Engineer: The target is a Clp R domain-containing protein from Streptosporangiaceae, possibly just one domain of it: MLRGLIRRRKVLHRPLERLLTDRARKALEAAGREARILGDDHPTSRHLLAGLARRDDSVAVMVLTRLGVDAGRTRIRAPEADLRSIVGQARLQAAGLGHAYIGTEHLLLGLIRQEGPQALGVGLEETRTQVVAVLHGR

The starting minibinder is: PPPSAGFDLDRILDAVSREKRRAKREGRRLRESEIRAIADEFAAEAAAVAPPALTREVMGRHFEFLKRRFLANQ

Co-folded model of the target and the binder:
């Protein structure tokens, strides 16, 4: 109880740069690069998925693989969510799980929350269940 | 789902990957004891924010997973 409240306070109130894991930060950087390469106005869920998929051994990709989603072959057809809104939601997802950091798994949850289940063909609750399973070695 | 302790598995994967690349550059095999040392370091870190029994169980599973992933093909 107390430990979870402390972790929620940390992730809700600390600057993003102190919360992001190395792989999460690199996925966001890759999303920005992808948007620039494609000539898009700003990075979105589509670019973040590409950034997450650049490594096949991240927690996000492991979760997607377990759910039957090939992150490298999947395209979000009509992205509605920008990267900033996804990152804001990732913070909330980390807080809800009682985690004191924002990893690739939380970016994935934020992406699905902001786009809805049609984007990747997987729901938020089933994805969150698999995030917890993977992080616990199951 | 109920709140759970977070285990930054990506960071563990990065640490073991770095050590495997170093071993390859030096012409040696990655050893189980090196994976154990990395896992123990992360377990000590996790024990500060998670119950000890849960930490032991979870990190034990990660150690077995890391052995399978990084030792099998060298």
């Amino acid at each position: 109880m107390l430990r979870g409240l402390i972790r929620r306070r940390k992730v809700l109130h600390r600057p993003l740069e102190r919360l992001l894991t190395d792989r999460a930060r690199k996925a966001l950087e890759a999303a920005g690069r992808e948007a620039r390469i494609l000539g898009d106005d700003h990075p979105t869920s589509r670019h973040l998925l590409a950034g997450l998929a650049r490594r096949d051994d991240s927690v996000a990709v492991m979760v997607l693989t377990r759910l039957g989603v090939d992150a490298g072959r999947t395209r979000i057809r009509a992205p509605e969510a920008d990267l900033r809104s996804i990152v804001g939601q990732a913070r909330l997802q980390a807080a809800g799980l009682g985690h004191a950091y924002i990893g690739t798994e939380h970016l994935l949850l934020g992406l699905i929350r902001q786009e809805g289940p049609q984007a990747l063909g997987v729901g938020l609750e089933e994805t969150r269940t698999q995030v917890v399973a993977v992080l616990h070695g199951r | 789902p109920p709140p759970s302790a977070g285990f930054d598995l990506d960071r563990i994967l990065d640490a073991v990957s770095r050590e495997k690349r170093r071993a390859k550059r030096e012409g040696r095999r990655l050893r189980e004891s090196e994976i154990r040392a990395i896992a123990d370091e992360f377990a000590a870190e996790a024990a500060a924010v998670a119950p000890p029994a849960l930490t032991r169980e979870v990190m034990g599973r990660h150690f077995e997973f890391l052995k399978r992933r990084f030792l099998a093909n060298q």

Analyst: All structures and binding effects here are computed, not measured.

Engineer: Tell me whether Asp10Leu, in the binder's first helix, leaves binding better or worse.

Analyst: Far worse, by prediction. Asp10 forms a salt bridge with the target's Arg23 and hydrogen-bonds to its Thr104 and Val59 backbone. The variant has no reliable placement on the target, probably because leucine's hydrocarbon side chain cannot serve these polar partners.

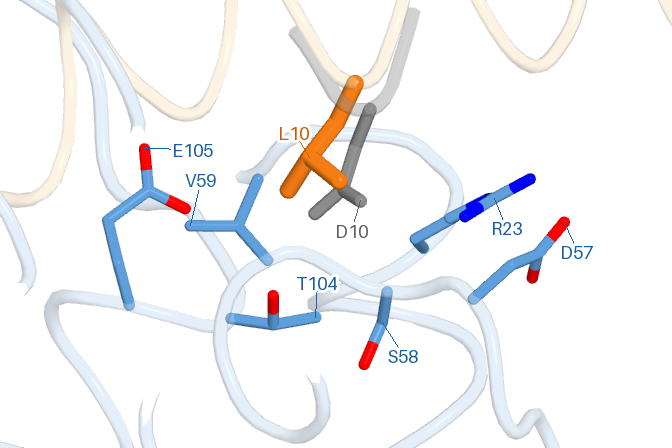
Asp10Leu, overlaid on the parent's pose near Arg23, Val59 and Thr104, with the old side chain gray, the new one orange and target residues blue. These views use one predicted model apiece and draw its polar contacts as dashes; the text follows the consensus of the predictions, so the two can differ.

Engineer: Is the Arg69Trp variant, changed in the third helix, a weaker or stronger partner?

Analyst: Weaker, the prediction says. Arg69 makes a salt bridge with the target's Asp57, whereas tryptophan only rests against Asp56 and Asp57. That acidic loop seems to prefer a positive charge to an aromatic ring.

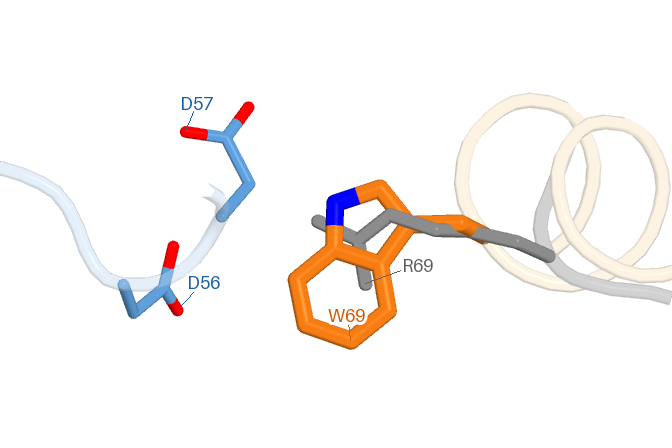
Arg69Trp beside the target's Asp56 and Asp57.

Engineer: Say whether Arg61Tyr, in the same helix, raises binding.

Analyst: It doesn't; predicted binding drops sharply. Arg61 hydrogen-bonds to the backbone of the target's His136 and lies along Gly137 and Arg138. Tyrosine removes a like-charge pairing with Arg138, yet leaves no dependable pose. Arginine's flexible reach to that backbone may matter more than the repulsion.

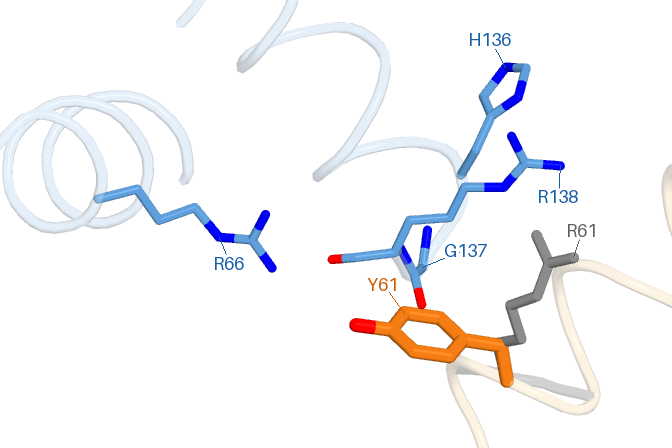
Arg61Tyr, overlaid on the parent's pose near the target's His136, Gly137 and Arg138.

Engineer: Pick the word for binding with Val49Gln, in the second helix: stronger or weaker?

Analyst: Neither; it computes as about equal. Both residues hydrogen-bond to the target's Arg7 through their backbone, which may be why the side chain matters little. The binder's Pro1 and Ser4 lose contacts with the target's Arg128 and Leu97 at no evident cost. The parent stays.

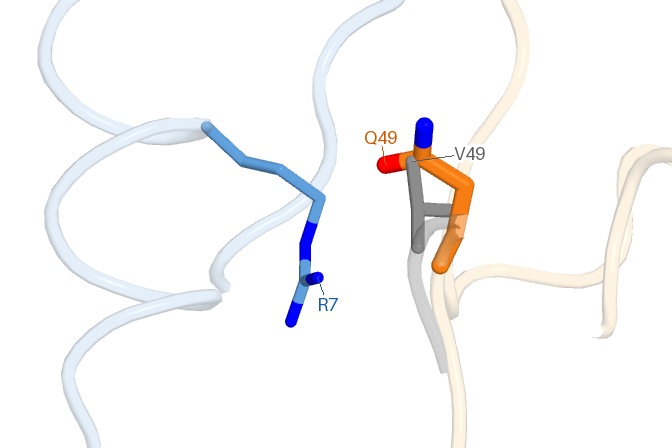
Val49Gln next to the target's Arg7.

Engineer: Would Asp14Glu, in the first helix, help or hurt?

Analyst: It is predicted to hurt badly. Asp14 sits against the target's Arg23 in a salt bridge. Glutamate keeps the charge, but the complex cannot be modelled with confidence. Its extra methylene may put the carboxylate in the wrong place.

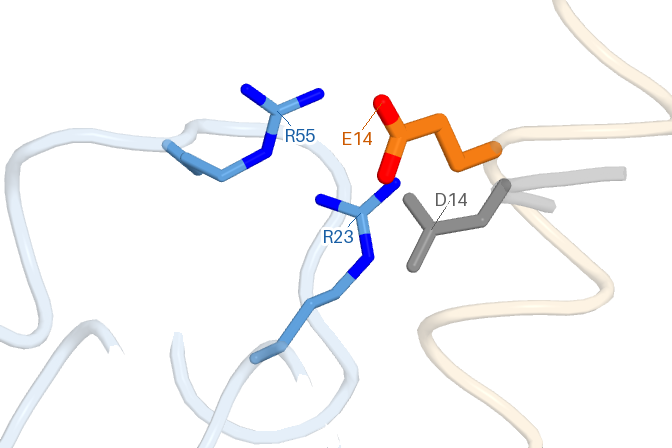
Asp14Glu with the target's Arg23 and Arg55.

Engineer: Does its neighbor Leu13Ile leave binding better or worse?

Analyst: Much worse, as modelled. Leu13 only grazes the target's Arg23, Asp57 and Met62, while isoleucine sits more firmly against Arg23 and Asp57. The binder's Pro1 leaves the target's Arg128, but that was harmless with Val49Gln, so the contacts don't explain the drop.

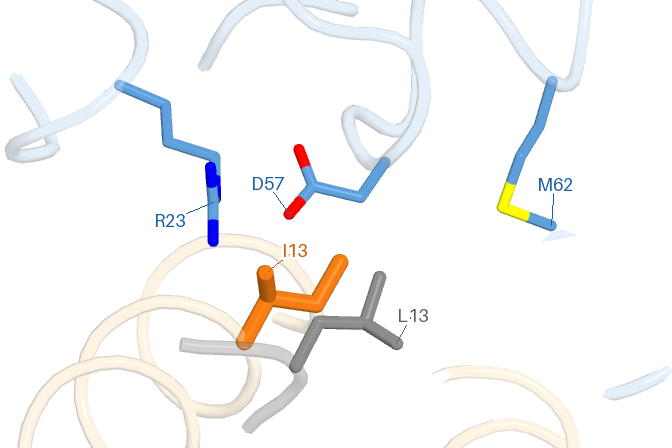
Leu13Ile among the target's Arg23, Asp57 and Met62.

Engineer: Does Ser4Ala, in the binder's N-terminal loop, make a weaker or stronger partner?

Analyst: A weaker one, by prediction. Ser4 uses its backbone to hydrogen-bond to the target's His99 and to the Leu97 backbone. Alanine keeps the His99 bond and loses the other. Val49Gln also loses that bond without harm, so the cause is uncertain.

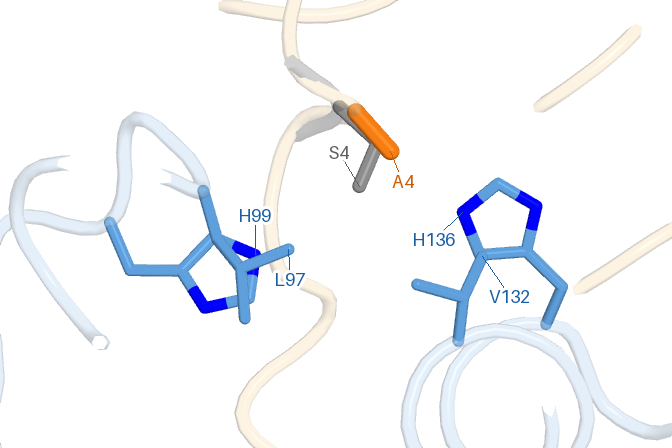
Ser4Ala near the target's Leu97 and His99.

Engineer: Say whether Pro1Glu, at the tip of that loop, raises binding.

Analyst: It doesn't; computed binding is flat. Proline leans on the target's Arg128, while glutamate merely brushes its Met1, Arg3, Gly4 and Arg7 and forms no salt bridge. The tip can apparently shift without consequence, and the parent keeps proline.

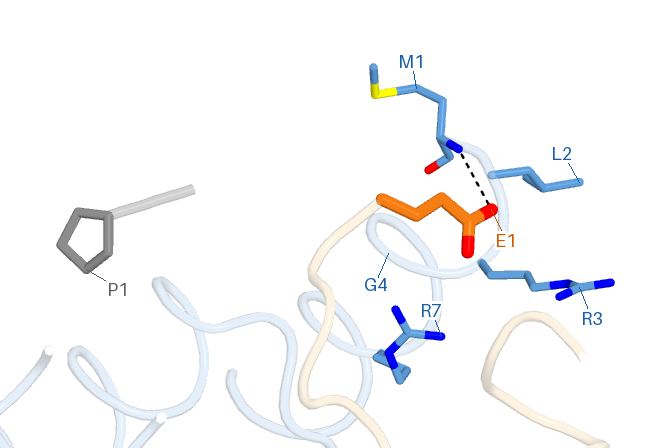
Pro1Glu, with the parent overlaid on the new pose, near the target's Met1, Arg3, Gly4 and Arg7.

Engineer: And for Pro1Leu together with Ser4Lys: stronger or weaker?

Analyst: Far weaker, in the prediction. Leu1 finds no lasting contact, and Lys4 only skims the target's Leu97 and His99, where serine made hydrogen bonds. The binder also loses Asp10's salt bridge to Arg23 and Val49's bond to Arg7. The disturbance seems to spread beyond the loop, but neither mutation can be blamed alone.

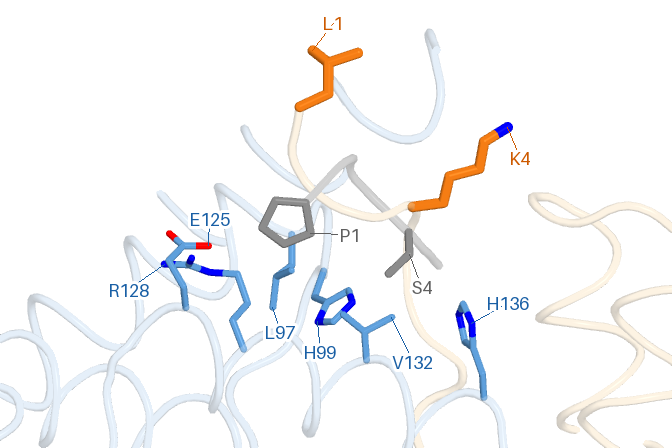
Pro1Leu and Ser4Lys, with the target's Leu97, His99 and Arg128.

Engineer: Would Ala5Tyr, in the same loop, help or hurt?

Analyst: It is expected to help, and this variant becomes the parent. Position 5 keeps its backbone hydrogen bond to the target's His136. The binder's Gly6 gains one to the target's Tyr101, while Ser4 loses its bond to Leu97. Tyrosine may reseat the loop favorably, though the contacts give no clear cause.

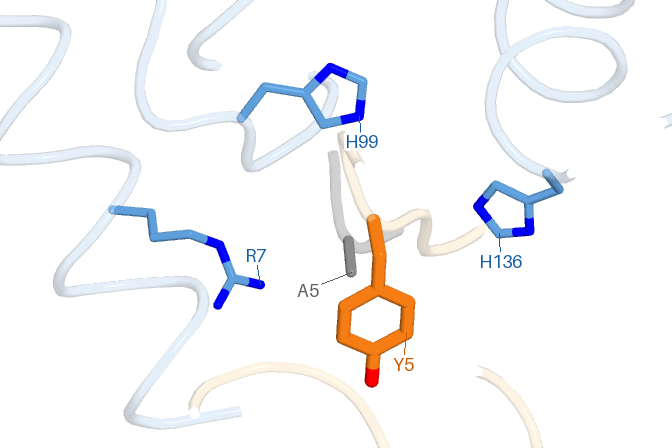
Ala5Tyr with the target's Arg7, His99 and His136.

Engineer: Tell me whether Asp14Thr binds better or worse than this parent.

Analyst: Far worse, as computed. Threonine avoids aspartate's like charge beside the target's Asp22, but trades the Arg23 salt bridge for a hydrogen bond. The binder's Asp10 loses its bridge to Arg23 too, and Tyr5 its bond to His136. Taken with Asp14Glu, this suggests the site needs both aspartate's charge and its length.

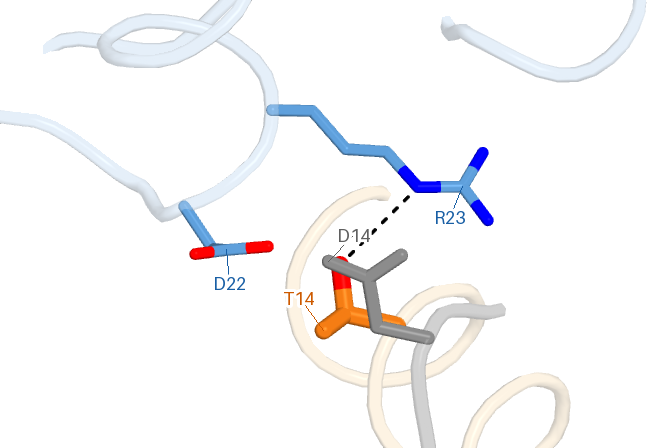
Asp14Thr beside the target's Asp22 and Arg23.

Engineer: Is the Phe65Asp variant, changed in the third helix, a weaker or stronger partner?

Analyst: Weaker, going by the prediction. Phe65 rests on the target's Met62, while aspartate leaves it and hardly reaches Gly137. The binder's loop shifts too, with Phe7 no longer against the target's His136. Losing a hydrophobic contact with methionine is a plausible cause.

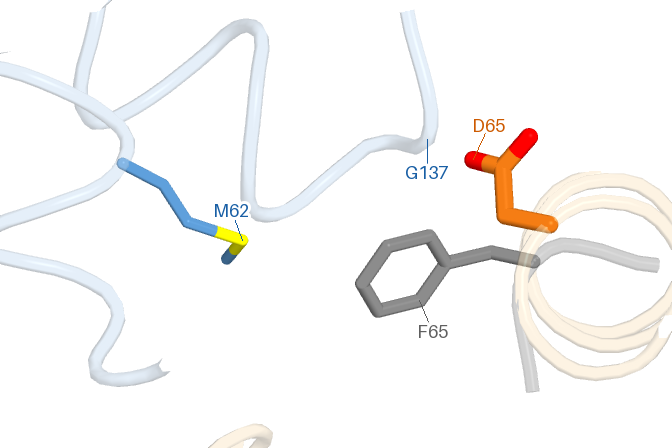
Phe65Asp with the target's Met62 and Gly137.

Engineer: Say whether Pro3Asp with Asp8Glu, both in the N-terminal loop, raises binding.

Analyst: It does, as modelled, and both mutations enter the parent. Pro3 has no persistent contact, whereas Asp3 forms a salt bridge with the target's Arg7. Glu8 lies against the target's Tyr101 as Asp8 did, but without the backbone hydrogen bond. This variant can't tell us which mutation earns the gain.

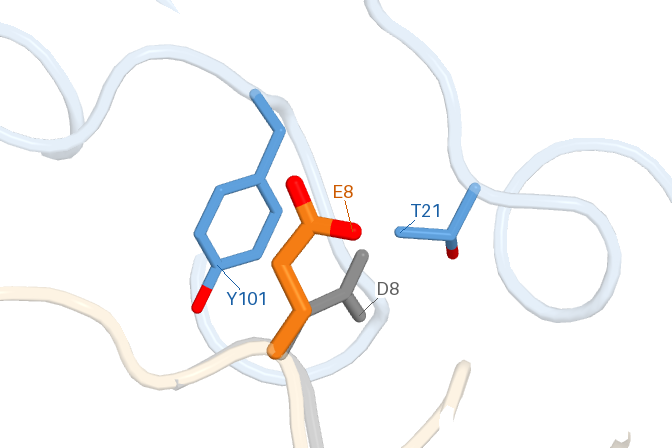
Asp8Glu near the target's Thr21 and Tyr101.

Engineer: Pick the word for Gly6Trp, midway along that loop: stronger or weaker?

Analyst: Much weaker, by computation. Gly6 makes backbone hydrogen bonds to the target's His99 and Tyr101. Tryptophan presses against both, and against Arg7, but those bonds disappear. The loop probably needs glycine's smallness or flexibility to bring its backbone close enough.

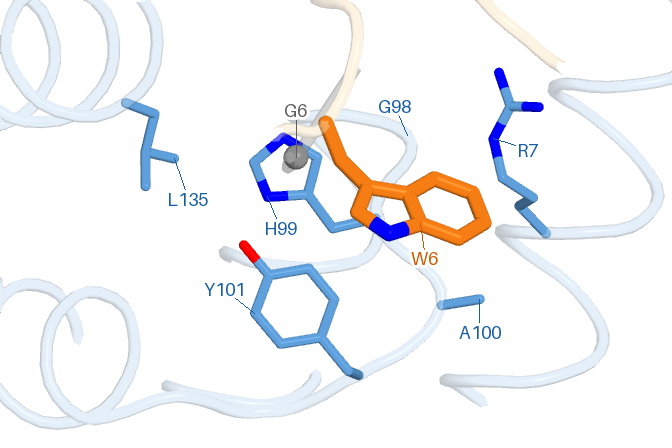
Gly6Trp among the target's Arg7, His99 and Tyr101.

Engineer: Would Asp10Glu, in the first helix, help or hurt?

Analyst: Help, the prediction says, so it joins the parent. Glutamate gives up the salt bridge with the target's Arg23, though it still touches that residue. It keeps the hydrogen bonds to Thr104 and the Val59 backbone, and adds bonds to Thr21 and the Thr104 backbone. Longer reach seems to extend the polar network that leucine could not join, despite the like charge of the target's Glu105 nearby.

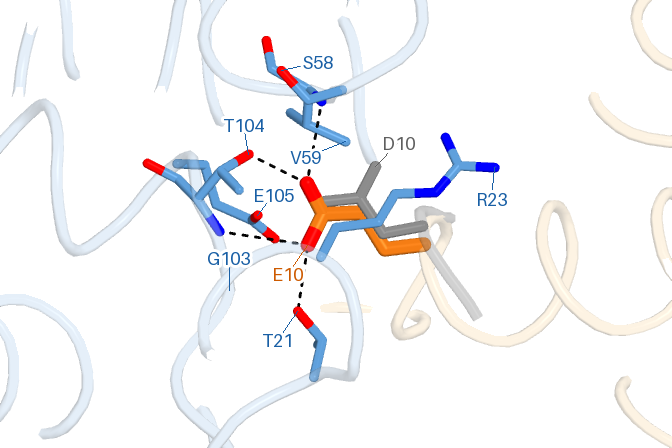
Asp10Glu with the target's Thr21, Arg23, Val59, Thr104 and Glu105.

Engineer: Does the reversion Asp3Pro leave binding better or worse?

Analyst: Neither; predicted binding is about equal, and the parent keeps Asp3. Proline loses the salt bridge to the target's Arg7 and finds no regular partner, while the binder's first helix picks up contacts with the target's Leu19, Arg23 and Gly103. The bridge looks dispensable here. That hints at Glu8 as the source of the earlier gain, although the parent has changed since.

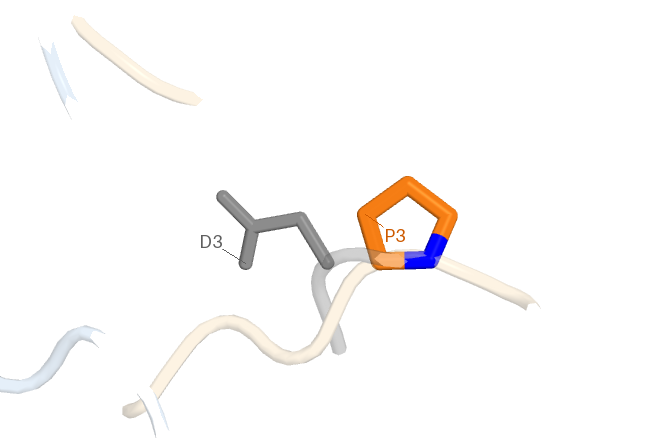
Asp3Pro, with the parent overlaid on the new pose and no target residue near enough to draw.

Engineer: Does Ser17Gln, in the first helix, make a weaker or stronger partner?

Analyst: Apparently neither, as computed, so serine stays. It makes only slight contact with the target's Arg23, while glutamine hydrogen-bonds to Arg23 and Arg55. These new bonds may do little more than replace bonds to water.

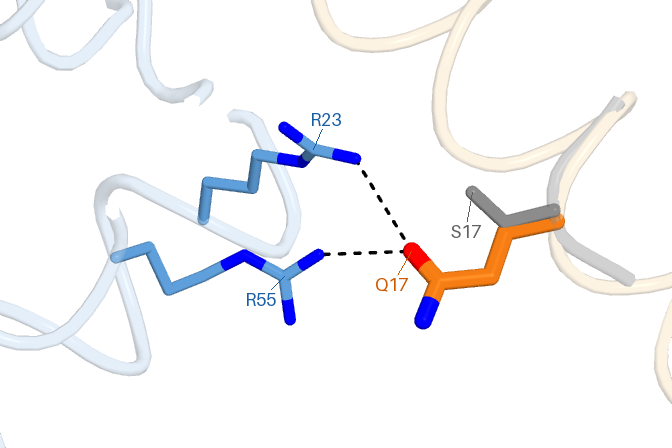
Ser17Gln with the target's Arg23 and Arg55.

Engineer: Say whether Ser4Gly, back in the loop, raises binding.

Analyst: It doesn't; modelled binding is flat, and the parent is unchanged. Here Ser4 hydrogen-bonds to the target's Leu97, His99 and His136 and touches Val132. Glycine swaps all this for a backbone bond to the target's Arg7, and the binder's first helix gains contacts. Serine's bonds thus seem replaceable. Glycine may permit a rearrangement that alanine does not, but those variants have different parents.

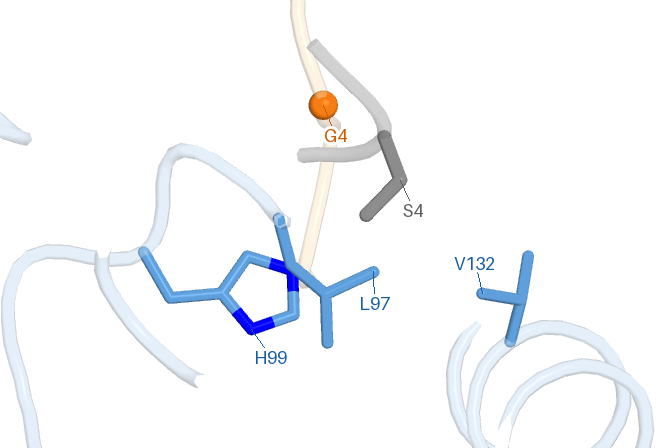
Ser4Gly near the target's Leu97, His99 and Val132.

Engineer: Which design comes out best overall?

Analyst: The one carrying Pro3Asp, Ala5Tyr, Asp8Glu and Asp10Glu. It has a confidently modelled interface and is predicted to bind far better than the starting design: PPDSYGFELERILDAVSREKRRAKREGRRLRESEIRAIADEFAAEAAAVAPPALTREVMGRHFEFLKRRFLANQ

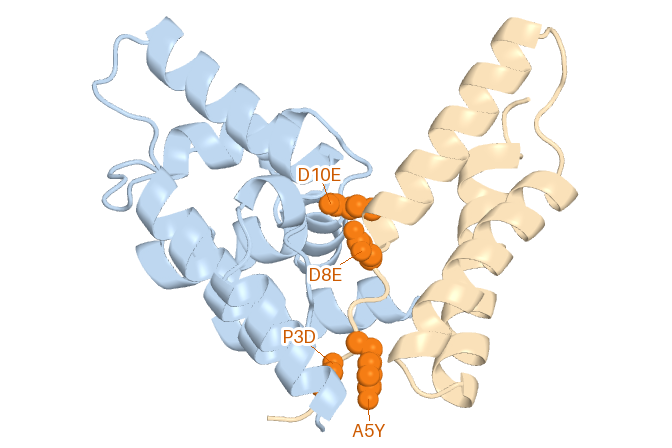
The final complex, with the target pale blue, the binder pale orange and side chains that differ from the start as orange spheres.

Engineer: What does this target want from a binder?

Analyst: In the first helix, the predictions favor glutamate at position 10, hydrogen-bonding to the target's Thr21, Val59 and Thr104, then leucine at 13 and aspartate at 14 beside its Arg23. In the third helix, they favor arginine at 61 for the target's His136 backbone, phenylalanine at 65 against its Met62, and arginine at 69 for its Asp57. In the loop, they favor tyrosine at 5 and glycine at 6, whose backbone bonds to the target's His99 and Tyr101. Serine or glycine suits position 4, and glutamate may help at 8. Positions 1, 3, 17 and 49 tolerate the single mutations tried.

The predictions argue against a hydrophobic residue at 10, bulk at 6, an acid at 65, and aromatic rings in place of those arginines. Even conservative swaps at 13 and 14 look costly, and added contacts alone are no guarantee of better predicted binding.